Engineer: An arginine sits in a loop just before a pair of helix leucines on our target, the plant protein BOLA2. What does that surface ask of an antibody Fv?

The target sequence is: MVTKEQVEASLTSKLKPIHLEVIDISGGCGSSFEVEVVSEQFEGKRLLERHRMVNAALEEEMKEIHALSIKKAQTPQQWKPPSQDSATLTKDA

The starting design is: VH: QVQLVQSGAEVKKPGSSVKVSCKASGYTFRLATIHWVRQAPGQGLEWMGEILLINGLTDYNQRFKGRVTITADESTSTAYMELSSLRSEDTAVYYCARQLTGTKSIEVIWGQGTLVTVSS VL: DIVMTQTPLSLSVTPGQPASISCRSSQSFPEKQTKEGLHWYLQKPGQSPQLLIYELSNRASGVPDRFSGSGSGTDFTLKISRVEAEDVGVYYCMQDSPVGITFGQGTKLEIK

Computed backbone of the complex, before any changes:
């Protein structure tokens, strides 16, 4: 059984995110997770490659879990671009 | 061991479509990316696109401009590449290749190739 | 599109002698990104391609240590310190970057 804490630990260790959110969407069964990851390691990577990097970080966990939904795989700039007072975002919510 | 087995050779007329399958055996891959690469006779390799198996996210070579559709069926561990509006210059061997990227390495395994001949 | 230009396009080598294949990209990227996205493949006669070198300089599993990759900026090199008969085939560089994936046109290695 894969725990939310295991997923968090692996993503933190491998990707060193500045923002990480992990939700078990299987009702606590550890079979489906939804993640948001913001890391400098995504700089210069295509979206699909950023998703591959998340999958690679969870290589062992993915042997047991059924589904992974990657809600965000962004650079810090994409997530909170340098802006003074603006609520302007480069991407949606 | 892990293998990618592709569907058999096809002969197609111009203007039609072809759908090539690529079945993975030995290990089921939500972690993998399947790439499609073609090679016209006597020519080099041309990347067509890719699919990340876990969520179906695709990326395509713009040179094919919407003629390529890549899909996957996780329950059968099979990826598909469909090329529409076929032309004679689409005659080529079509390869699928599995990319699995771990924390320390990349593993890439290629299918045996599928010859698609487009002729009148 | 990034164009990867290989030289030479054909190479004939006496067994035991070194060989060197050059690959040049039409555009540069930061060093880390370039390193992570530069790979070499070998297609032996009648076979599917196979990964030879990944991320600029790492040998794929089962690849002998006589193969080495290097480079920086836009210029990359695959070296074979001593060519053997099983090294015949076509060598491709490949780049993976924010603008997509492209292969070089290939370098055919033959034994003379």
């Amino acid at each position: 059984m894969v725990t939310k804490e295991q997923v968090e630990a692996s993503l933190t260790s491998k990707l060193k995110p500045i923002h990480l959110e992990v939700i078990d969407i299987s009702g606590g069964c550890g079979s489906s997770f939804e993640v948001e990851v913001v890391s400098e390691q995504f700089e210069g990577k295509r979206l699909l490659e950023r998703h591959r990097m998340v999958n690679a970080a969870l290589e062992e966990e993915m042997k047991e879990i059924h589904a992974l939904s990657i809600k965000k795989a962004q650079t810090p700039q994409q997530w909170k671009p340098p802006s003074q007072d603006s609520a302007t975002l480069t991407k949606d919510a | 061991q892990v293998q990618l087995v592709q569907s058999g050779a096809e002969v197609k007329k111009p203007g039609s479509s072809v759908k090539v399958s690529c079945k993975a055996s030995g290990y089921t891959f939500r972690l993998a990316t399947i790439h499609w690469v073609r090679q016209a006779p006597g020519q080099g390799l041309e990347w067509m696109g890719e699919i990340l198996l876990i969520n179906g996210l695709t990326d395509y070579n713009q040179r094919f401009k919407g003629r390529v559709t890549i899909t996957a069926d996780e329950s059968t561990s099979t990826a598909y590449m469909e090329l529409s509006s076929l032309r004679s210059e689409d005659t080529a061997v079509y390869y699928c290749a599995r990319q699995l990227t771990g924390t320390k390495s990349i593993e890439v395994i290629w299918g045996q190739g599928t010859l698609v001949t487009v002729s009148s | 599109d990034i164009v990867m230009t290989q030289t030479p396009l054909s190479l004939s080598v006496t067994p035991g002698q070194p060989a060197s294949i050059s690959c040049r990209s039409s555009q540069s990227f930061p060093e880390k990104q370039t390193k992570e996205g530069l790979h070499w493949y070998l297609q032996k006669p009648g076979q599917s391609p196979q990964l030879l070198i990944y991320e600029l300089s790492n040998r794929a599993s089962g690849v002998p240590d006589r193969f080495s990759g290097s480079g920086s900026g836009t210029d990359f090199t695959l070296k074979i310190s001593r060519v053997e008969a099983e090294d015949v085939g076509v060598y491709y560089c490949m780049q993976d970057s924010p603008v997509g994936i492209t292969f070089g046109q290939g370098t055919k290695l033959e034994i003379k």

Analyst: All structures and binding outcomes here are computational estimates, and none has been measured. Binder residues carry the label VH or VL, and numbering runs sequentially along each chain.

Engineer: The first trial changes VH Asp59 to Leu in CDR-H2. Does binding improve over the start?

Analyst: No, predicted binding declines. The edit trades a negative charge for a hydrophobic side chain, but neither design has a reliable pose, so contacts cannot explain the result.

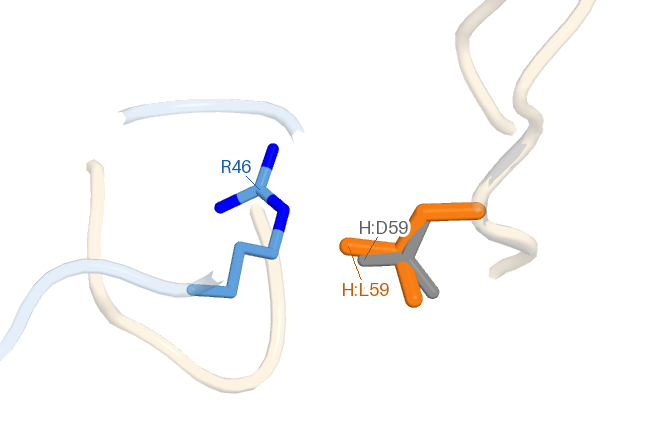
VH Asp59 to Leu is overlaid near target Arg46, with the old side chain gray, the new one orange and target residues blue. Here and below, any dashes link polar atoms that lie close in one sampled model; the text follows the consensus of the predictions, so the two can differ.

Engineer: Would VH Leu31 to Val, VH Leu57 to Ala and VL Gln33 to Leu together strengthen the grip?

Analyst: No, the modelled grip weakens. These edits span CDR-H1, CDR-H2 and CDR-L1, again with no trustworthy pose to interpret. The start remains the current lead.

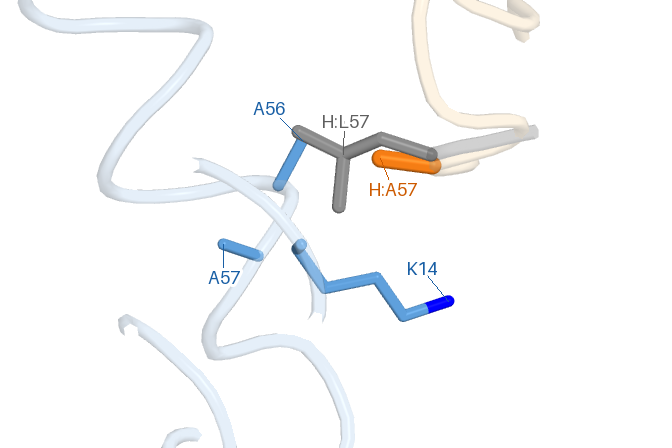
VH Leu57 to Ala is overlaid near target Lys14, Ala56 and Ala57.

Engineer: What is your estimate for VH Glu50 to Ala, VH Leu53 to Ala and VL Gln33 to Lys?

Analyst: They greatly strengthen predicted binding, and all three carry forward. A credible pose now appears. In CDR-H2, VH Ala50 grazes target Leu48 and VH Ala53 makes no consistent contact, while VL Lys33 rests against target Gly44. Removing a charge beside a hydrophobic leucine may help, but no edit can be credited alone.

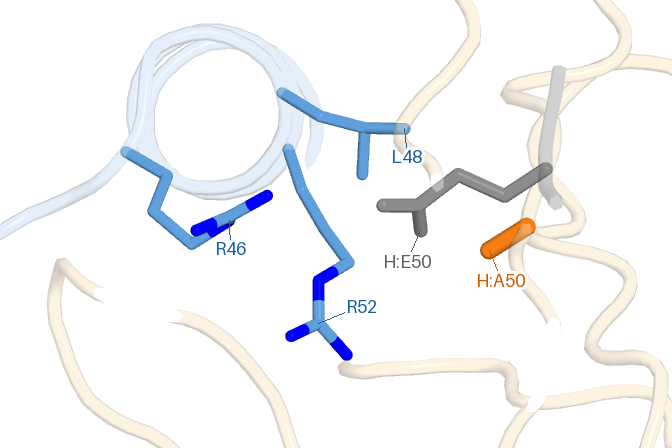
VH Glu50 to Ala is shown with target Arg46, Leu48 and Arg52.

Engineer: Does VH Leu100 to Asn, in CDR-H3, improve on the current lead?

Analyst: Yes, computed binding improves, and the edit stays. The leucine has no stable target contact, whereas the asparagine brushes target Arg52. Nearby, VH Thr101 gains a hydrogen bond to target Glu59, and VH Thr103 settles against target Ala56. The benefit may come from how the whole loop sits.

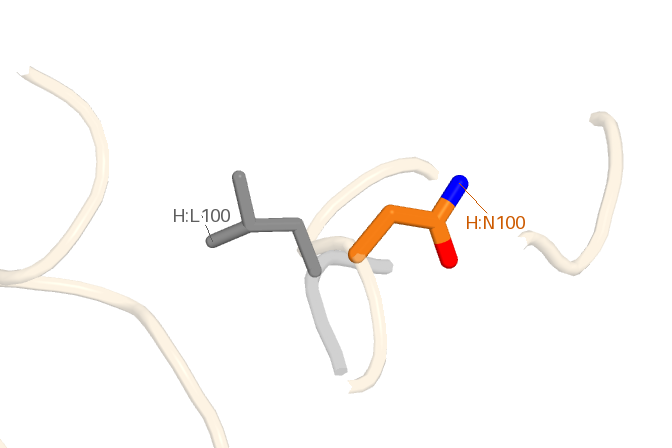
VH Leu100 to Asn is shown with no target residue close enough to draw.

Engineer: Would VH Thr101 to Tyr, next door, tighten the grip?

Analyst: No, it loosens the predicted grip. The threonine's hydrogen bond to target Glu59 gives way to tyrosine packing on that residue, and VH Leu31 loses its contact with target Asn55. The ring may be too bulky to place its hydroxyl as threonine does, so threonine stays.

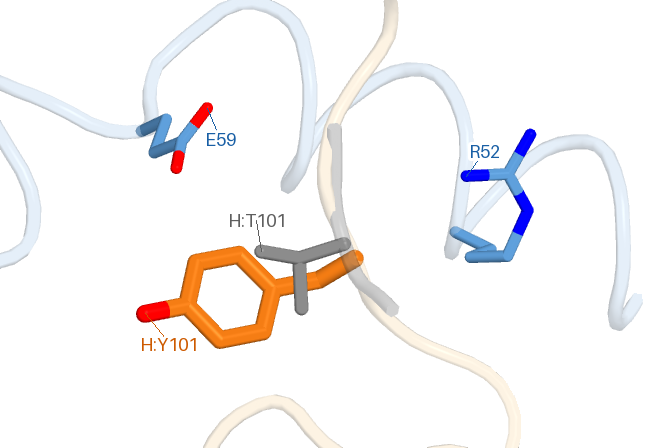
VH Thr101 to Tyr is shown with target Arg52 and Glu59.

Engineer: Does VL Asp96 to Asn, in CDR-L3, strengthen, weaken or preserve binding?

Analyst: It strengthens binding, by this estimate, and joins the current lead. The aspartate only skims target Arg46, and the similarly sized but neutral asparagine has no lasting target contact. The contacts do not explain this gain.

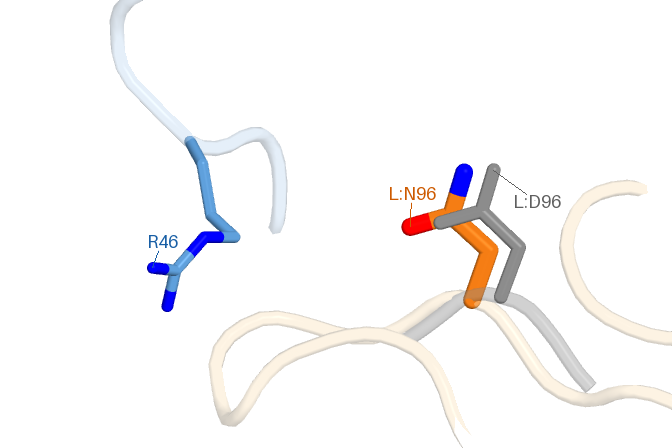
VL Asp96 to Asn is shown with target Arg46.

Engineer: Is binding better with VH Leu31 to Tyr, in CDR-H1?

Analyst: No, predicted binding falls sharply. The leucine lies against target Asn55 and Met62, while tyrosine keeps only Met62. Neighbouring VH Arg30 also loses its hydrogen bonds to the backbone of target Met62 and Ile65, although VH Asp59 gains packing against target Arg46. The larger ring probably pushes CDR-H1 out of position.

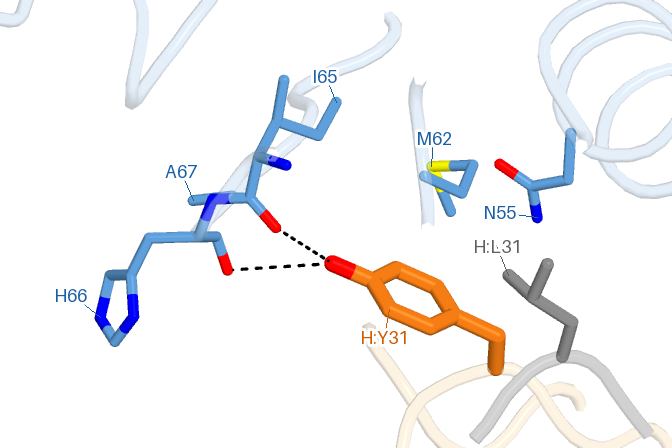
VH Leu31 to Tyr is shown with target Asn55, Met62, Ile65, His66 and Ala67.

Engineer: Would VH Leu52 to Gly, in CDR-H2, give a firmer hold?

Analyst: No, the modelled hold is far weaker. The leucine nestles against target Leu48 and His51, and with glycine the binder cannot be placed reliably. Removing the side chain presumably leaves that helix patch uncovered.

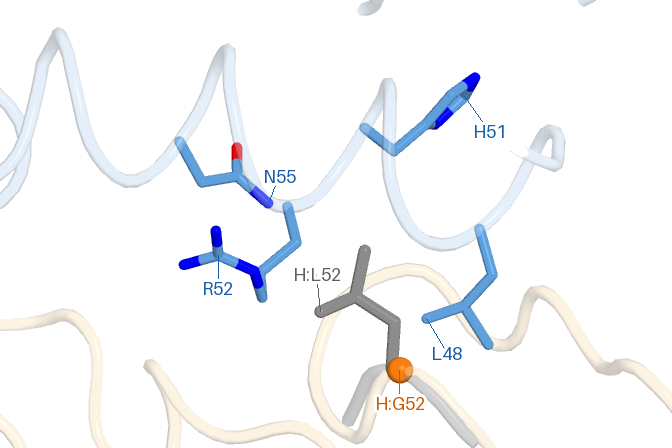
VH Leu52 to Gly is overlaid on the current lead's pose with target Leu48, His51, Arg52 and Asn55.

Engineer: What do you expect from VH Leu52 to Pro?

Analyst: Much weaker binding, by this estimate, again without a dependable pose. Proline is nonpolar, but it likely lacks leucine's reach toward target Leu48 and His51, and it may distort the backbone. Leucine stays.

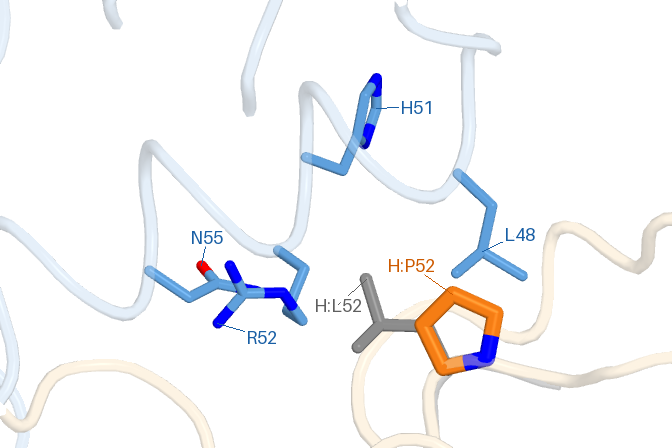
VH Leu52 to Pro is overlaid on the current lead's pose with target Leu48, His51, Arg52 and Asn55.

Engineer: Do VH Asp59 to Lys, VH Thr101 to Arg and VL Pro98 to Gln improve on the current lead?

Analyst: No, computed binding drops steeply, and the pose becomes uncertain. In the current lead, VH Asp59 forms a salt bridge with target Arg46 and touches target Leu48, while VH Thr101 now rests on target Ala56. VL Pro98 sits against target Gly44, with a backbone hydrogen bond to target Arg46. A lysine facing that arginine could be repelled, though this trial cannot separate the three effects.

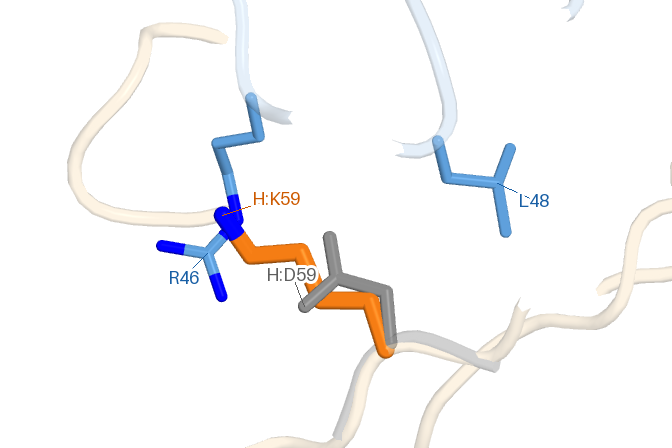
VH Asp59 to Lys is overlaid on the current lead's pose with target Arg46 and Leu48.

Engineer: Would VH Arg30 to Gly, VH Asn55 to Val and VH Asp59 to Tyr strengthen the grip?

Analyst: No, the predicted grip is far weaker, with no settled pose. In the current lead, VH Arg30 hydrogen-bonds to the backbone of target Met62, Ile65 and His66, and VH Asn55 to target His51. Glycine and valine have no side-chain groups for such bonds, and tyrosine lacks the charge to pair with target Arg46. Any of these losses could matter.

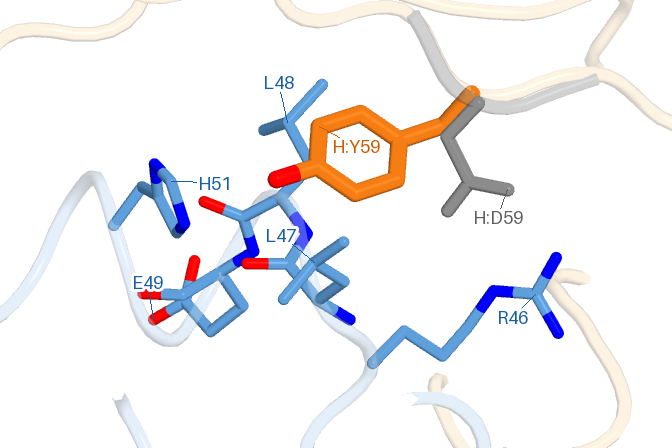
VH Asp59 to Tyr is overlaid on the current lead's pose with target Arg46, Leu47, Leu48, Glu49 and His51.

Engineer: Does VH Leu31 to Ile strengthen, weaken or preserve binding?

Analyst: It weakens binding greatly, by this estimate. Isoleucine keeps the contact with target Met62 but loses target Asn55, while VH Thr101 picks up packing against target Arg52. Isoleucine matches leucine in size, so its branching next to the backbone may be what spoils the fit.

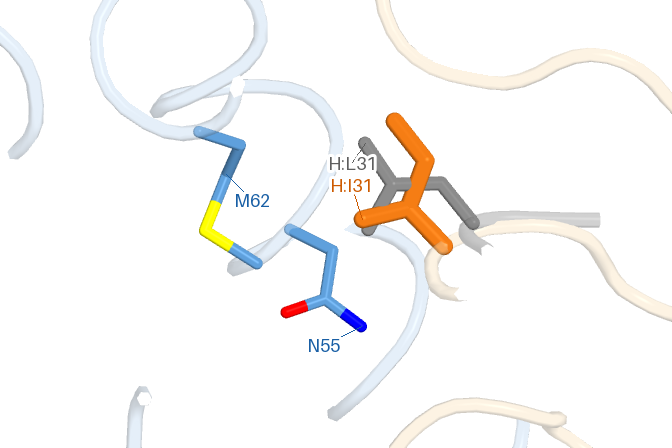
VH Leu31 to Ile is shown with target Asn55 and Met62.

Engineer: Does VH Leu31 to Thr bind better than the current lead?

Analyst: No, predicted binding declines. Threonine merely brushes target Met62 and no longer lies against target Asn55. Being shorter and more polar, it probably covers this patch less well than leucine.

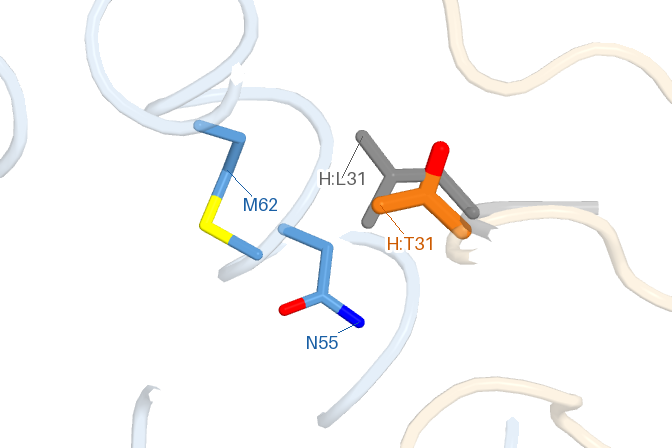
VH Leu31 to Thr is shown with target Asn55 and Met62.

Engineer: Would VH Leu31 to Ile, combined with VH Asp59 to Gly and VL Ser97 to Arg, tighten the hold?

Analyst: No, the computed hold is much weaker, and no reliable pose emerges. The isoleucine is already costly alone, and glycine removes the carboxylate that pairs with target Arg46. VL Ser97 lightly touches target Gly44 and Arg46, so arginine there might add crowding and repulsion. Each edit's share is unclear.

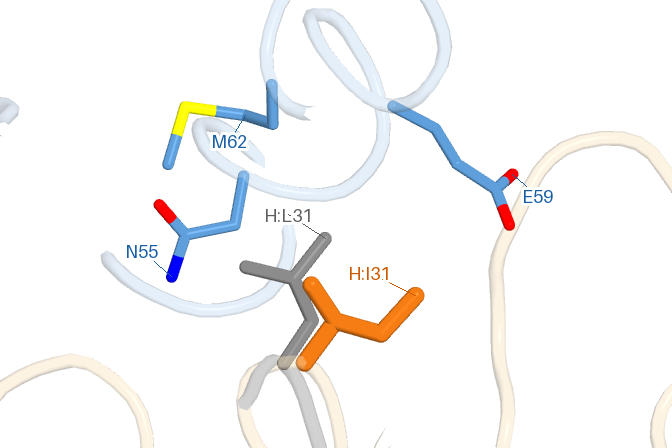
VH Leu31 to Ile is overlaid on the current lead's pose with target Asn55, Glu59 and Met62.

Engineer: What is your estimate for VH Leu57 to Gln, VH Gly102 to Phe and VL Gly100 to Asp?

Analyst: Predicted binding is far weaker, and the binder's placement is unresolved. VH Leu57 covers target Leu47, Leu48 and His51, a largely hydrophobic patch that glutamine may suit poorly. VH Gly102 skims target Arg52, Ala56 and Glu59, and VL Gly100 grazes target Arg46. Either glycine position may lack room for a side chain, but none of these edits is tested alone.

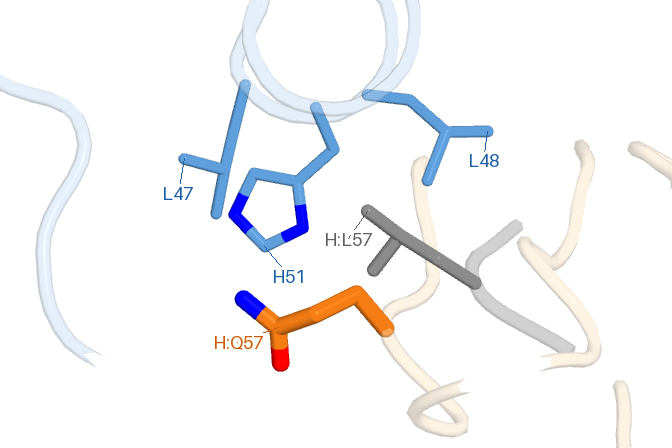
VH Leu57 to Gln is overlaid on the current lead's pose with target Leu47, Leu48 and His51.

Engineer: Which design comes out best overall?

Analyst: The one carrying VH Glu50 to Ala, VH Leu53 to Ala, VH Leu100 to Asn, VL Gln33 to Lys and VL Asp96 to Asn. Its predicted binding is far better than the start's, and its interface is modelled with confidence.

Its sequence is: VH: QVQLVQSGAEVKKPGSSVKVSCKASGYTFRLATIHWVRQAPGQGLEWMGAILAINGLTDYNQRFKGRVTITADESTSTAYMELSSLRSEDTAVYYCARQNTGTKSIEVIWGQGTLVTVSS VL: DIVMTQTPLSLSVTPGQPASISCRSSQSFPEKKTKEGLHWYLQKPGQSPQLLIYELSNRASGVPDRFSGSGSGTDFTLKISRVEAEDVGVYYCMQNSPVGITFGQGTKLEIK

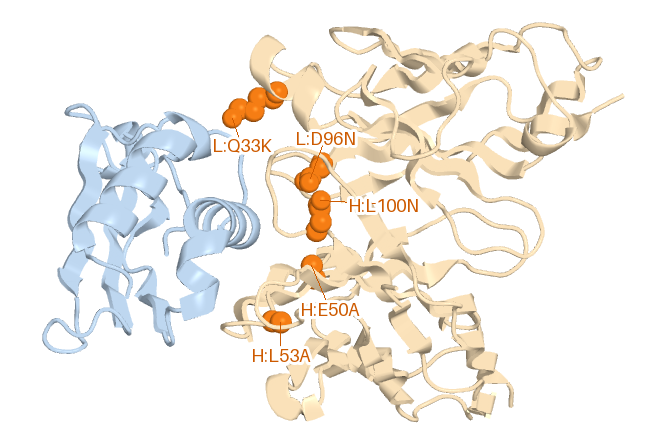
The whole final complex is shown with the target pale blue, the binder pale orange and side chains that differ from the start as orange spheres.

Engineer: So what does this target want from a binder?

Analyst: The predictions favor leucines against its helical surface: VH Leu52 and VH Leu57 over target Leu48 and His51, and VH Leu31 against target Asn55 and Met62. Polar contacts surround them, with VH Asp59 pairing with target Arg46, VH Asn55 bonding to target His51, and VH Arg30 reaching the target backbone. Along the target's loop, VL Lys33 bonds to the backbone of target Glu43, VL Glu36 forms a salt bridge with target Lys45, and VL Pro98 rests on target Gly44.

They also favor a small threonine at VH 101, neutral asparagines at VH 100 and VL 96, and the alanines at VH 50 and 53 as a set with VL Lys33. They argue against glycine or proline at VH 52, tyrosine at VH 101, and bulkier or beta-branched residues at VH 31, even isoleucine. Combinations that remove the acid at VH 59 or the leucine at VH 57 also fare poorly, though the evidence for those individual positions is less direct.